Interviewer: The target is a bacterial pyridoxamine 5'-phosphate oxidase N-terminal domain-containing protein: MREITEKEIRDFIAEWRWGTILAVDGNKPHAVEVSYASDDNYLYCGSRPGGRMAKCIKSNPNAAFKICDSDPEHKKWRAVIIEGVAERITNKEDILYFVRLLAKKMGRPENAFDALAGKIAENPEESNSIRIPLKIMSEKTNWA

The starting design is an 82-residue minibinder: NDELKKIFEELLEEFKKELKKKLEEDGDDDDDEERIEKYVKFFDEVSKDAFKSFLSDPSFSDEEILDLIVDFLRFLFPMMQN

Backbone model:
């Protein structure tokens, strides 16, 4: 097991597309699996509008996001945890930016998912579109 | 266009059925039938709006539109079940 560099962390975040939001539901943990996108400053993701994760983030924005890549026998693995205060994305411009980052992450034209942005913007208080600052990142790997 | 619309409608109905099933099995403890139907309605409406948007763009071929809508559904589905 070795220390991984910030460049390796950022490369892994850019390469991967799927991970786990971790939040607090009162004094209980709650976690869901979601797609994400990122820029230099934030990790962006969303979950079901009006769902339990949405309620968790509204009541306590302290969150984490984990990405993990491992083989079935755990001979090679890497993991990153990003911790921070989740920022809800509620204005139309930021919602569109988030959705366009997701489209680009999937290798699609940037406007391909704009219909989702439009729908989220109709009731932004019900959606769980969030971003987490890429500042407090802890990492482990046995990857060569 | 008519064949593409038929394919989309069949895919959408399969995704909606599976989404409803997943929410009934694995959804939040306090989700009742009314809330689940609202989640499925959101999925339905967004997907239809996305499909209409792809159809209205003359730069996309029918094959490209099919790929776009499949990717959209595959992206949106896990978002809605979680």
């Amino acid at each position: 097991m070795r220390e991984i560099t910030e460049k390796e962390i950022r490369d892994f975040i850019a390469e991967w597309r799927w991970g786990t939001i971790l939040a607090v539901d009162g004094n209980k943990p709650h976690a869901v699996e979601v797609s994400y996108a990122s820029d230099d400053n934030y990790l962006y993701c969303g979950s079901r509008p009006g769902g339990r994760m949405a309620k968790c983030i509204k009541s306590n924005p302290n969150a984490a996001f984990k990405i993990c890549d491992s083989d079935p026998e755990h001979k090679k693995w890497r993991a990153v945890i990003i911790e921070g205060v989740a920022e809800r994305i509620t204005n139309k411009e930021d919602i569109l930016y988030f959705v366009r980052l997701l489209a680009k992450k999937m290798g699609r034209p940037e406007n391909a998912f704009d219909a989702l942005a439009g729908k989220i913007a109709e009731n932004p208080e019900e959606s769980n579109s969030i971003r987490i600052p890429l500042k407090i990142m802890s990492e482990k790997t046995n990857w060569a | 266009n008519d064949e593409l619309k038929k394919i989309f409608e069949e895919l959408l109905e399969e995704f909606k059925k599976e989404l409803k099933k997943k929410l009934e099995e694995d959804g939040d403890d306090d989700d009742d039938e009314e809330r689940i139907e609202k989640y499925v309605k959101f999925f339905d409406e967004v997907s239809k709006d996305a499909f209409k948007s792809f159809l209205s763009d003359p730069s996309f071929s029918d094959e490209e539109i099919l790929d776009l809508i499949v990717d959209f559904l595959r992206f949106l589905f896990p978002m809605m079940q979680n």

How does it sit?

Designer: Its second and third helices lay aromatic side chains against the target's P49, L102, M106, F113 and L116. An acidic binder loop faces the target's R48, R52 and K55, and the binder's tail runs past R48 to V32 and E33. All structures and changes in binding discussed here are computed predictions, unconfirmed by measurement.

Interviewer: In the acidic loop, D30 and D31 form salt bridges with the target's K55 and R48, respectively. What does D30E+D31S do?

Designer: The mutant ranks lower than the starting design, which stays as the template, our best so far. E30 still pairs with K55, but S31 finds no steady partner. Losing the bridge to R48 may be the cost, though the two substitutions are not separated.

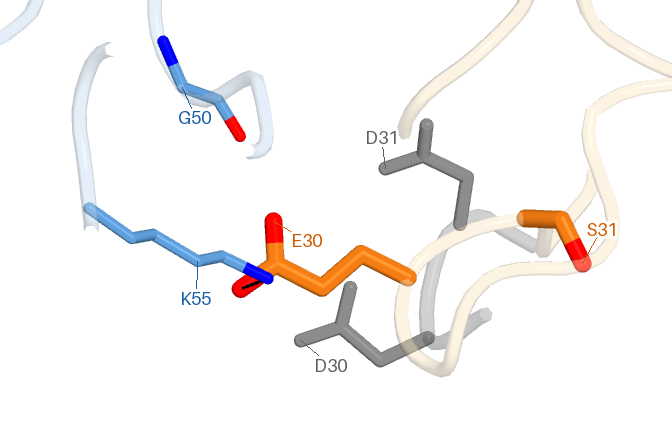
D30E+D31S near the target's G50 and K55, with the old binder laid onto the new pose; old side chains are gray, new ones orange and target residues blue. Here and below, any dashes link polar atoms that lie close in one sampled model; the text counts only contacts that most of the models share.

Interviewer: F54, in the second helix, rests against the target's A112. How does F54M fare?

Designer: It is predicted to be severely damaging, and its placement on the target becomes uncertain. A flexible methionine may not replace the support of a rigid ring, but there are no reliable contacts to confirm that.

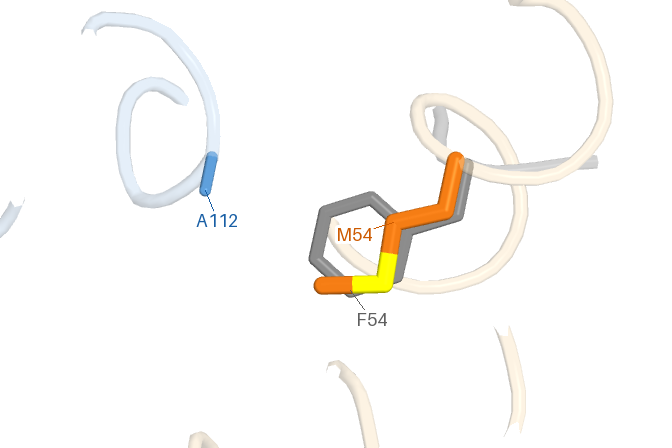
F54M with the target's A112.

Interviewer: On the same helix, V46 touches the target's L116 and K119. And V46A?

Designer: It is predicted to bind better and becomes the template. A46 touches only K119, and the binder's D30 loses its bridge to K55. Fewer contacts hardly explain a gain, though alanine favors helices more than valine does and may let this one seat more comfortably.

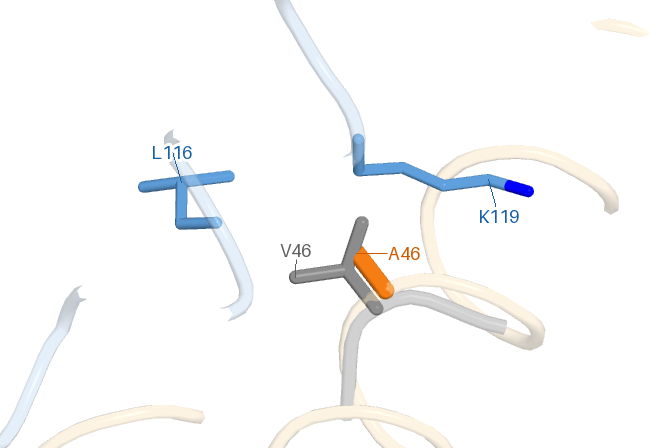
V46A with the target's L116 and K119.

Interviewer: S53, also in that helix, has no steady contact with the target. What about S53E?

Designer: The modelled interface improves, so E53 joins A46 in the template. The longer side chain reaches the target's A115. That added packing, or glutamate's greater helix preference, could be the reason.

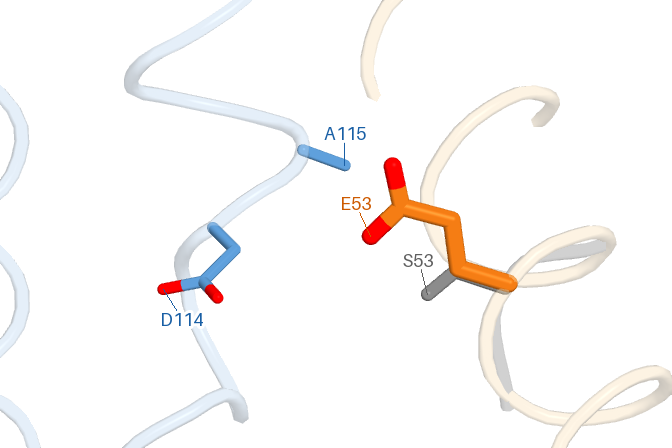
S53E with the target's D114 and A115.

Interviewer: Y39, earlier in the helix, lies against the target's R48 and G50 and hydrogen-bonds to the G50 backbone. What happens with Y39E?

Designer: It ranks far lower. E39 forms a salt bridge with R48, but the bond to G50 goes, and the binder's D28 loses its hold on R48 and R52. A charge pair apparently cannot replace tyrosine's ring and hydroxyl.

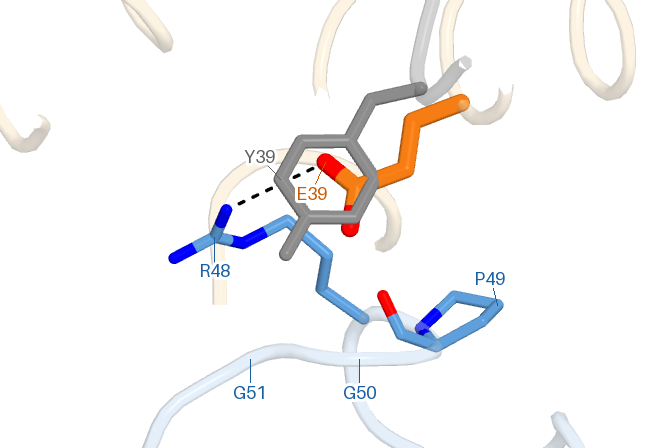
Y39E with the target's R48, P49, G50 and G51.

Interviewer: One turn away, R35 hydrogen-bonds to the target's G50 backbone and sits near the like-charged K55. What does R35E bring?

Designer: It is predicted to be tolerated, without a gain, so R35 stays. E35 pairs with K55, but the G50 bond disappears, as do the contacts of the binder's D28 with R52. These changes may cancel.

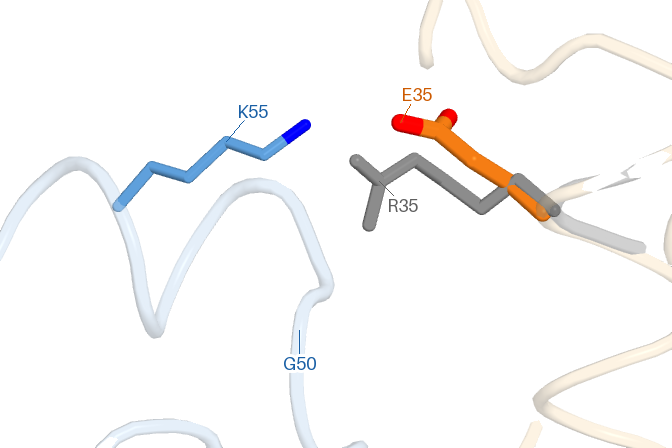
R35E with the target's G50 and K55.

Interviewer: M79, in the third helix, touches the target's S47. How does M79Y compare?

Designer: It ranks about level and is not kept. Y79 lies against the target's G46, S47 and R48, hydrogen-bonding to the backbones of the last two, while the binder's Y39 loses its packing on G50. There seems to be room for a ring, but no net benefit.

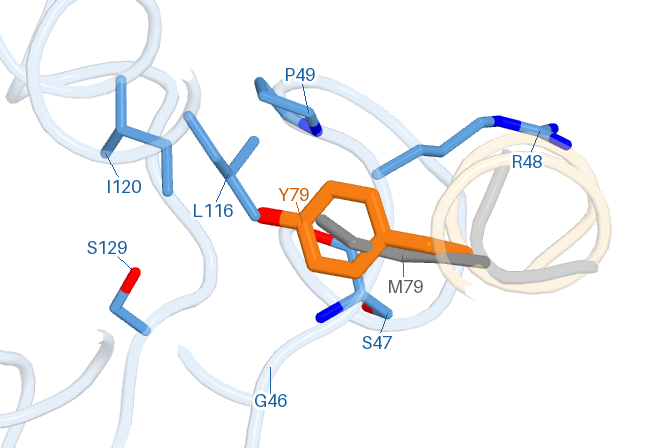
M79Y with the target's G46, S47, R48, P49, L116, I120 and S129.

Interviewer: D71, in that helix too, forms a salt bridge with the target's R108. And D71L?

Designer: Predicted binding is essentially unchanged, and the template stands. L71 nestles against the target's M106, R108 and F113, so hydrophobic contact seems to make up for the lost charge pair.

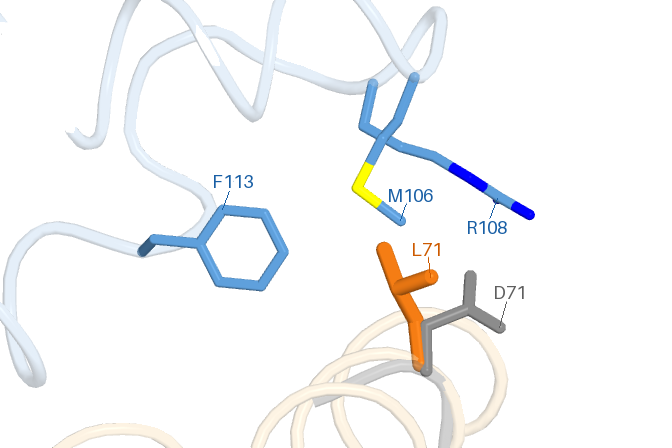
D71L with the target's M106, R108 and F113.

Interviewer: Back in the loop, D28 pairs with the target's R48, touches R52 and hydrogen-bonds to its backbone. What of D28E?

Designer: It ranks much the same and is left out. E28 retains the salt bridge and the packing but not the hydrogen bond, which suggests that bond contributes little.

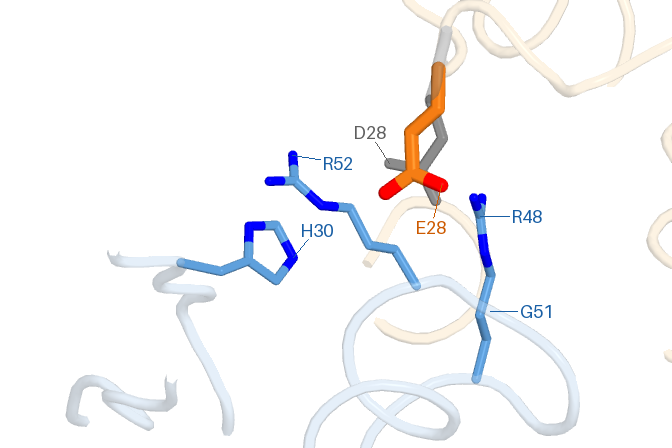
D28E with the target's H30, R48, G51 and R52.

Interviewer: Y39L+M79Q changes both the tyrosine at the target's R48 and G50 and the methionine at its S47. What follows?

Designer: The modelled interface deteriorates sharply. L39 touches only the target's P49, and Q79 makes a backbone hydrogen bond with R48. The binder's D28 and M80 lose their bonds to R48, and F75 slips off the target's L116. Given Y39E, I suspect the missing tyrosine, but Q79 may share the blame.

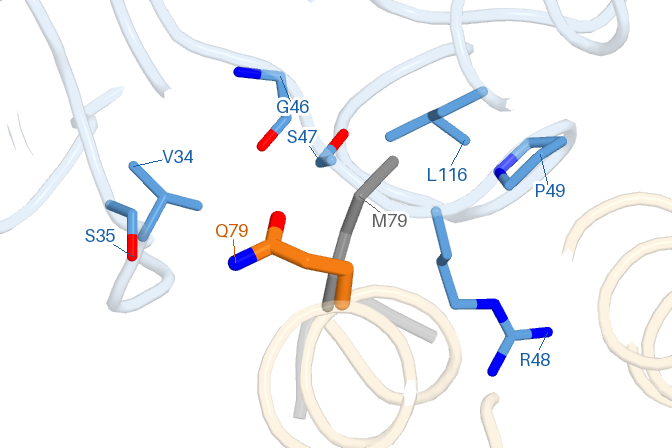
M79Q with the target's V34, S35, G46, S47, R48, P49 and L116.

Interviewer: And Y39V alone, at that same site beside the target's R48 and G50?

Designer: It is predicted to bind much worse. V39 only grazes R48 and P49, and the binder's D28 and M80 lose hydrogen bonds to the target. Every replacement for Y39 has lost the G50 bond, so tyrosine's reach and hydroxyl probably help organize this region.

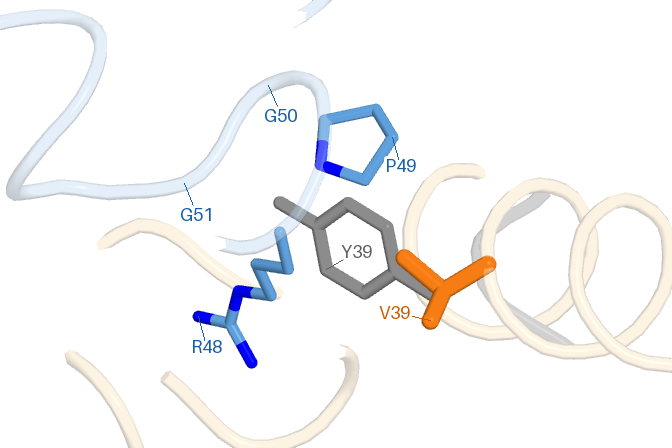
Y39V with the target's R48, P49, G50 and G51.

Interviewer: F42, in the second helix, sits among the target's P49, L116, K119 and I120. The terminal N82 touches the target's V32 and bonds to its E33 backbone. What does F42D+N82E do?

Designer: It ranks far lower, with no dependable binding arrangement predicted. Putting a charge into F42's largely hydrophobic site is a plausible cause, but E82 could also clash in charge with E33, and neither is isolated.

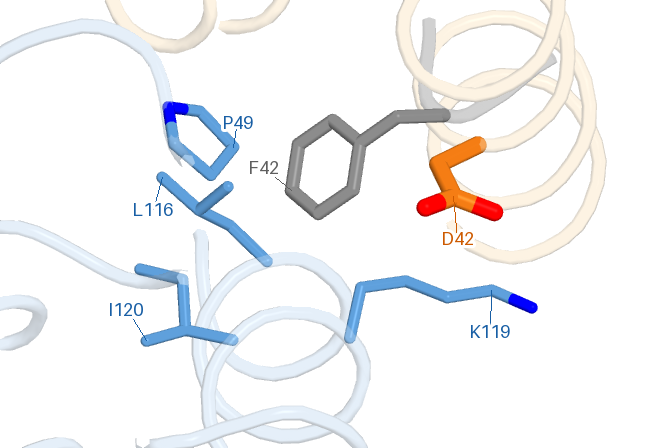
F42D with the target's P49, L116, K119 and I120.

Interviewer: What about D28S, at the loop aspartate that engages the target's R48 and R52?

Designer: It is predicted to be tolerated, and the template is unchanged. S28 has no steady target contact, so D28's interactions look dispensable, perhaps because the binder's D31 can also pair with R48.

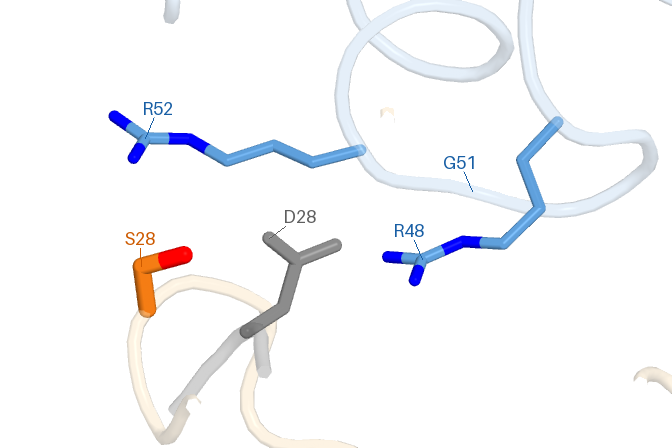
D28S with the target's R48, G51 and R52.

Interviewer: D71 bridges to the target's R108, and Q81, near the binder's end, makes a backbone hydrogen bond with its R48. How does D71F+Q81L rank?

Designer: It ranks higher, and both substitutions enter the template. F71 lies against the target's M106, R108 and F113, while L81 just brushes R48. The binder's D67 takes over the R108 bridge and D57 bonds to the target's N111, although Y39 and F75 lose packing on G50 and L116, respectively. The ring may fill this patch better than leucine did, but the gain belongs to the pair.

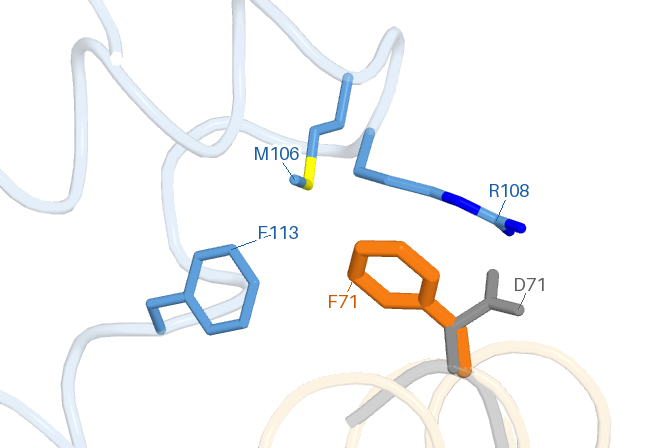
D71F with the target's M106, R108 and F113.

Interviewer: One turn along, F75 contacts the target's L102, M106 and F113. What does F75Y do?

Designer: It is predicted to be highly damaging. Y75 loses those contacts and makes only glancing contact with the target's S35. The snug, hydrophobic site probably has no room or partner for a hydroxyl.

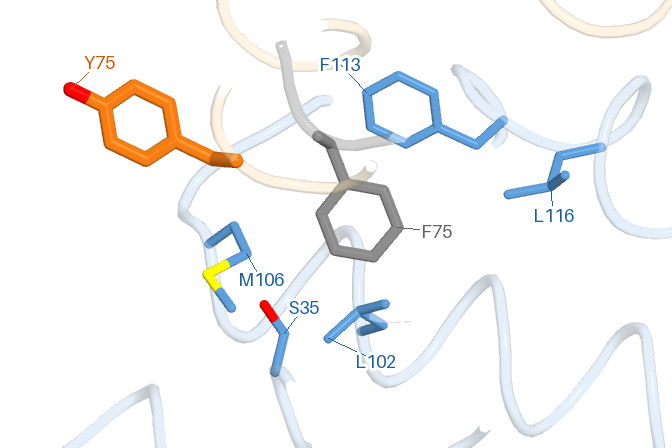
F75Y with the target's S35, L102, M106, F113 and L116.

Interviewer: Neither G27 in the loop nor F77 in the third helix steadily touches the target. And G27E+F77L?

Designer: The modelled interface deteriorates greatly. E27 finds no partner and L77 scarcely meets the target's L116, while the binder's D57 and N82 lose contact with N111 and V32, respectively. These changes explain little. Glycine may permit the loop's turn, or F77 may brace the fold.

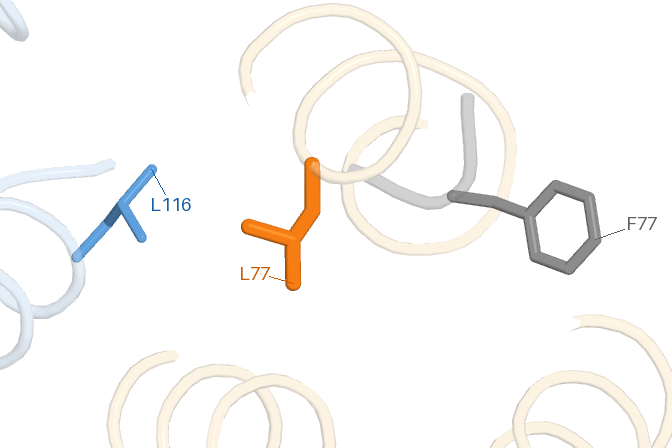
G27E+F77L, showing F77L and the target's L116, with the old binder laid onto the new pose.

Interviewer: Which design comes out best?

Designer: The one carrying V46A+S53E+D71F+Q81L, which ranks far above the start and has a confidently predicted interface: NDELKKIFEELLEEFKKELKKKLEEDGDDDDDEERIEKYVKFFDEASKDAFKEFLSDPSFSDEEILDLIVFFLRFLFPMMLN

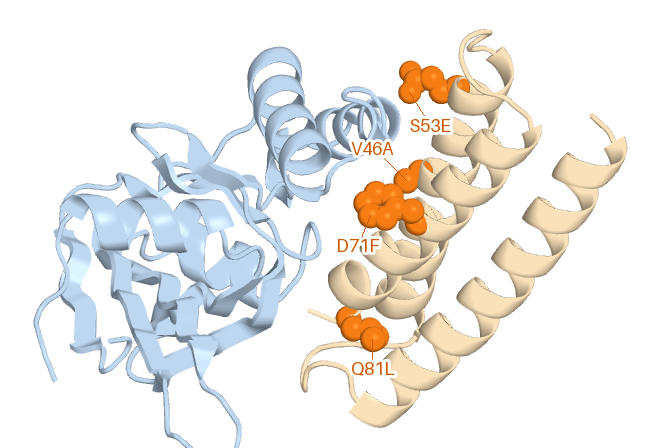
The whole final complex, with the target pale blue, the binder pale orange and the side chains that differ from the start as orange spheres.

Interviewer: So what does this target want from a binder?

Designer: The predictions favor an aromatic core. That means tyrosine at binder position 39 for the target's R48 and G50 backbone, phenylalanine at 54 against A112, and phenylalanine at 75 against L102, M106 and F113. Phenylalanine also appears to suit 42 and 71, though both judgments rest on paired substitutions, the latter with L81. Small alanine is favored at 46 and glutamate at 53, while the polar contacts at 28 and 35 are negotiable.

The predictions argue against shortening Y39, swapping F54 for methionine or adding a hydroxyl to F75. More tentatively, they discourage putting a charge at 42, removing the acid at 31, or changing G27 and F77 together, even though those two make no steady target contact.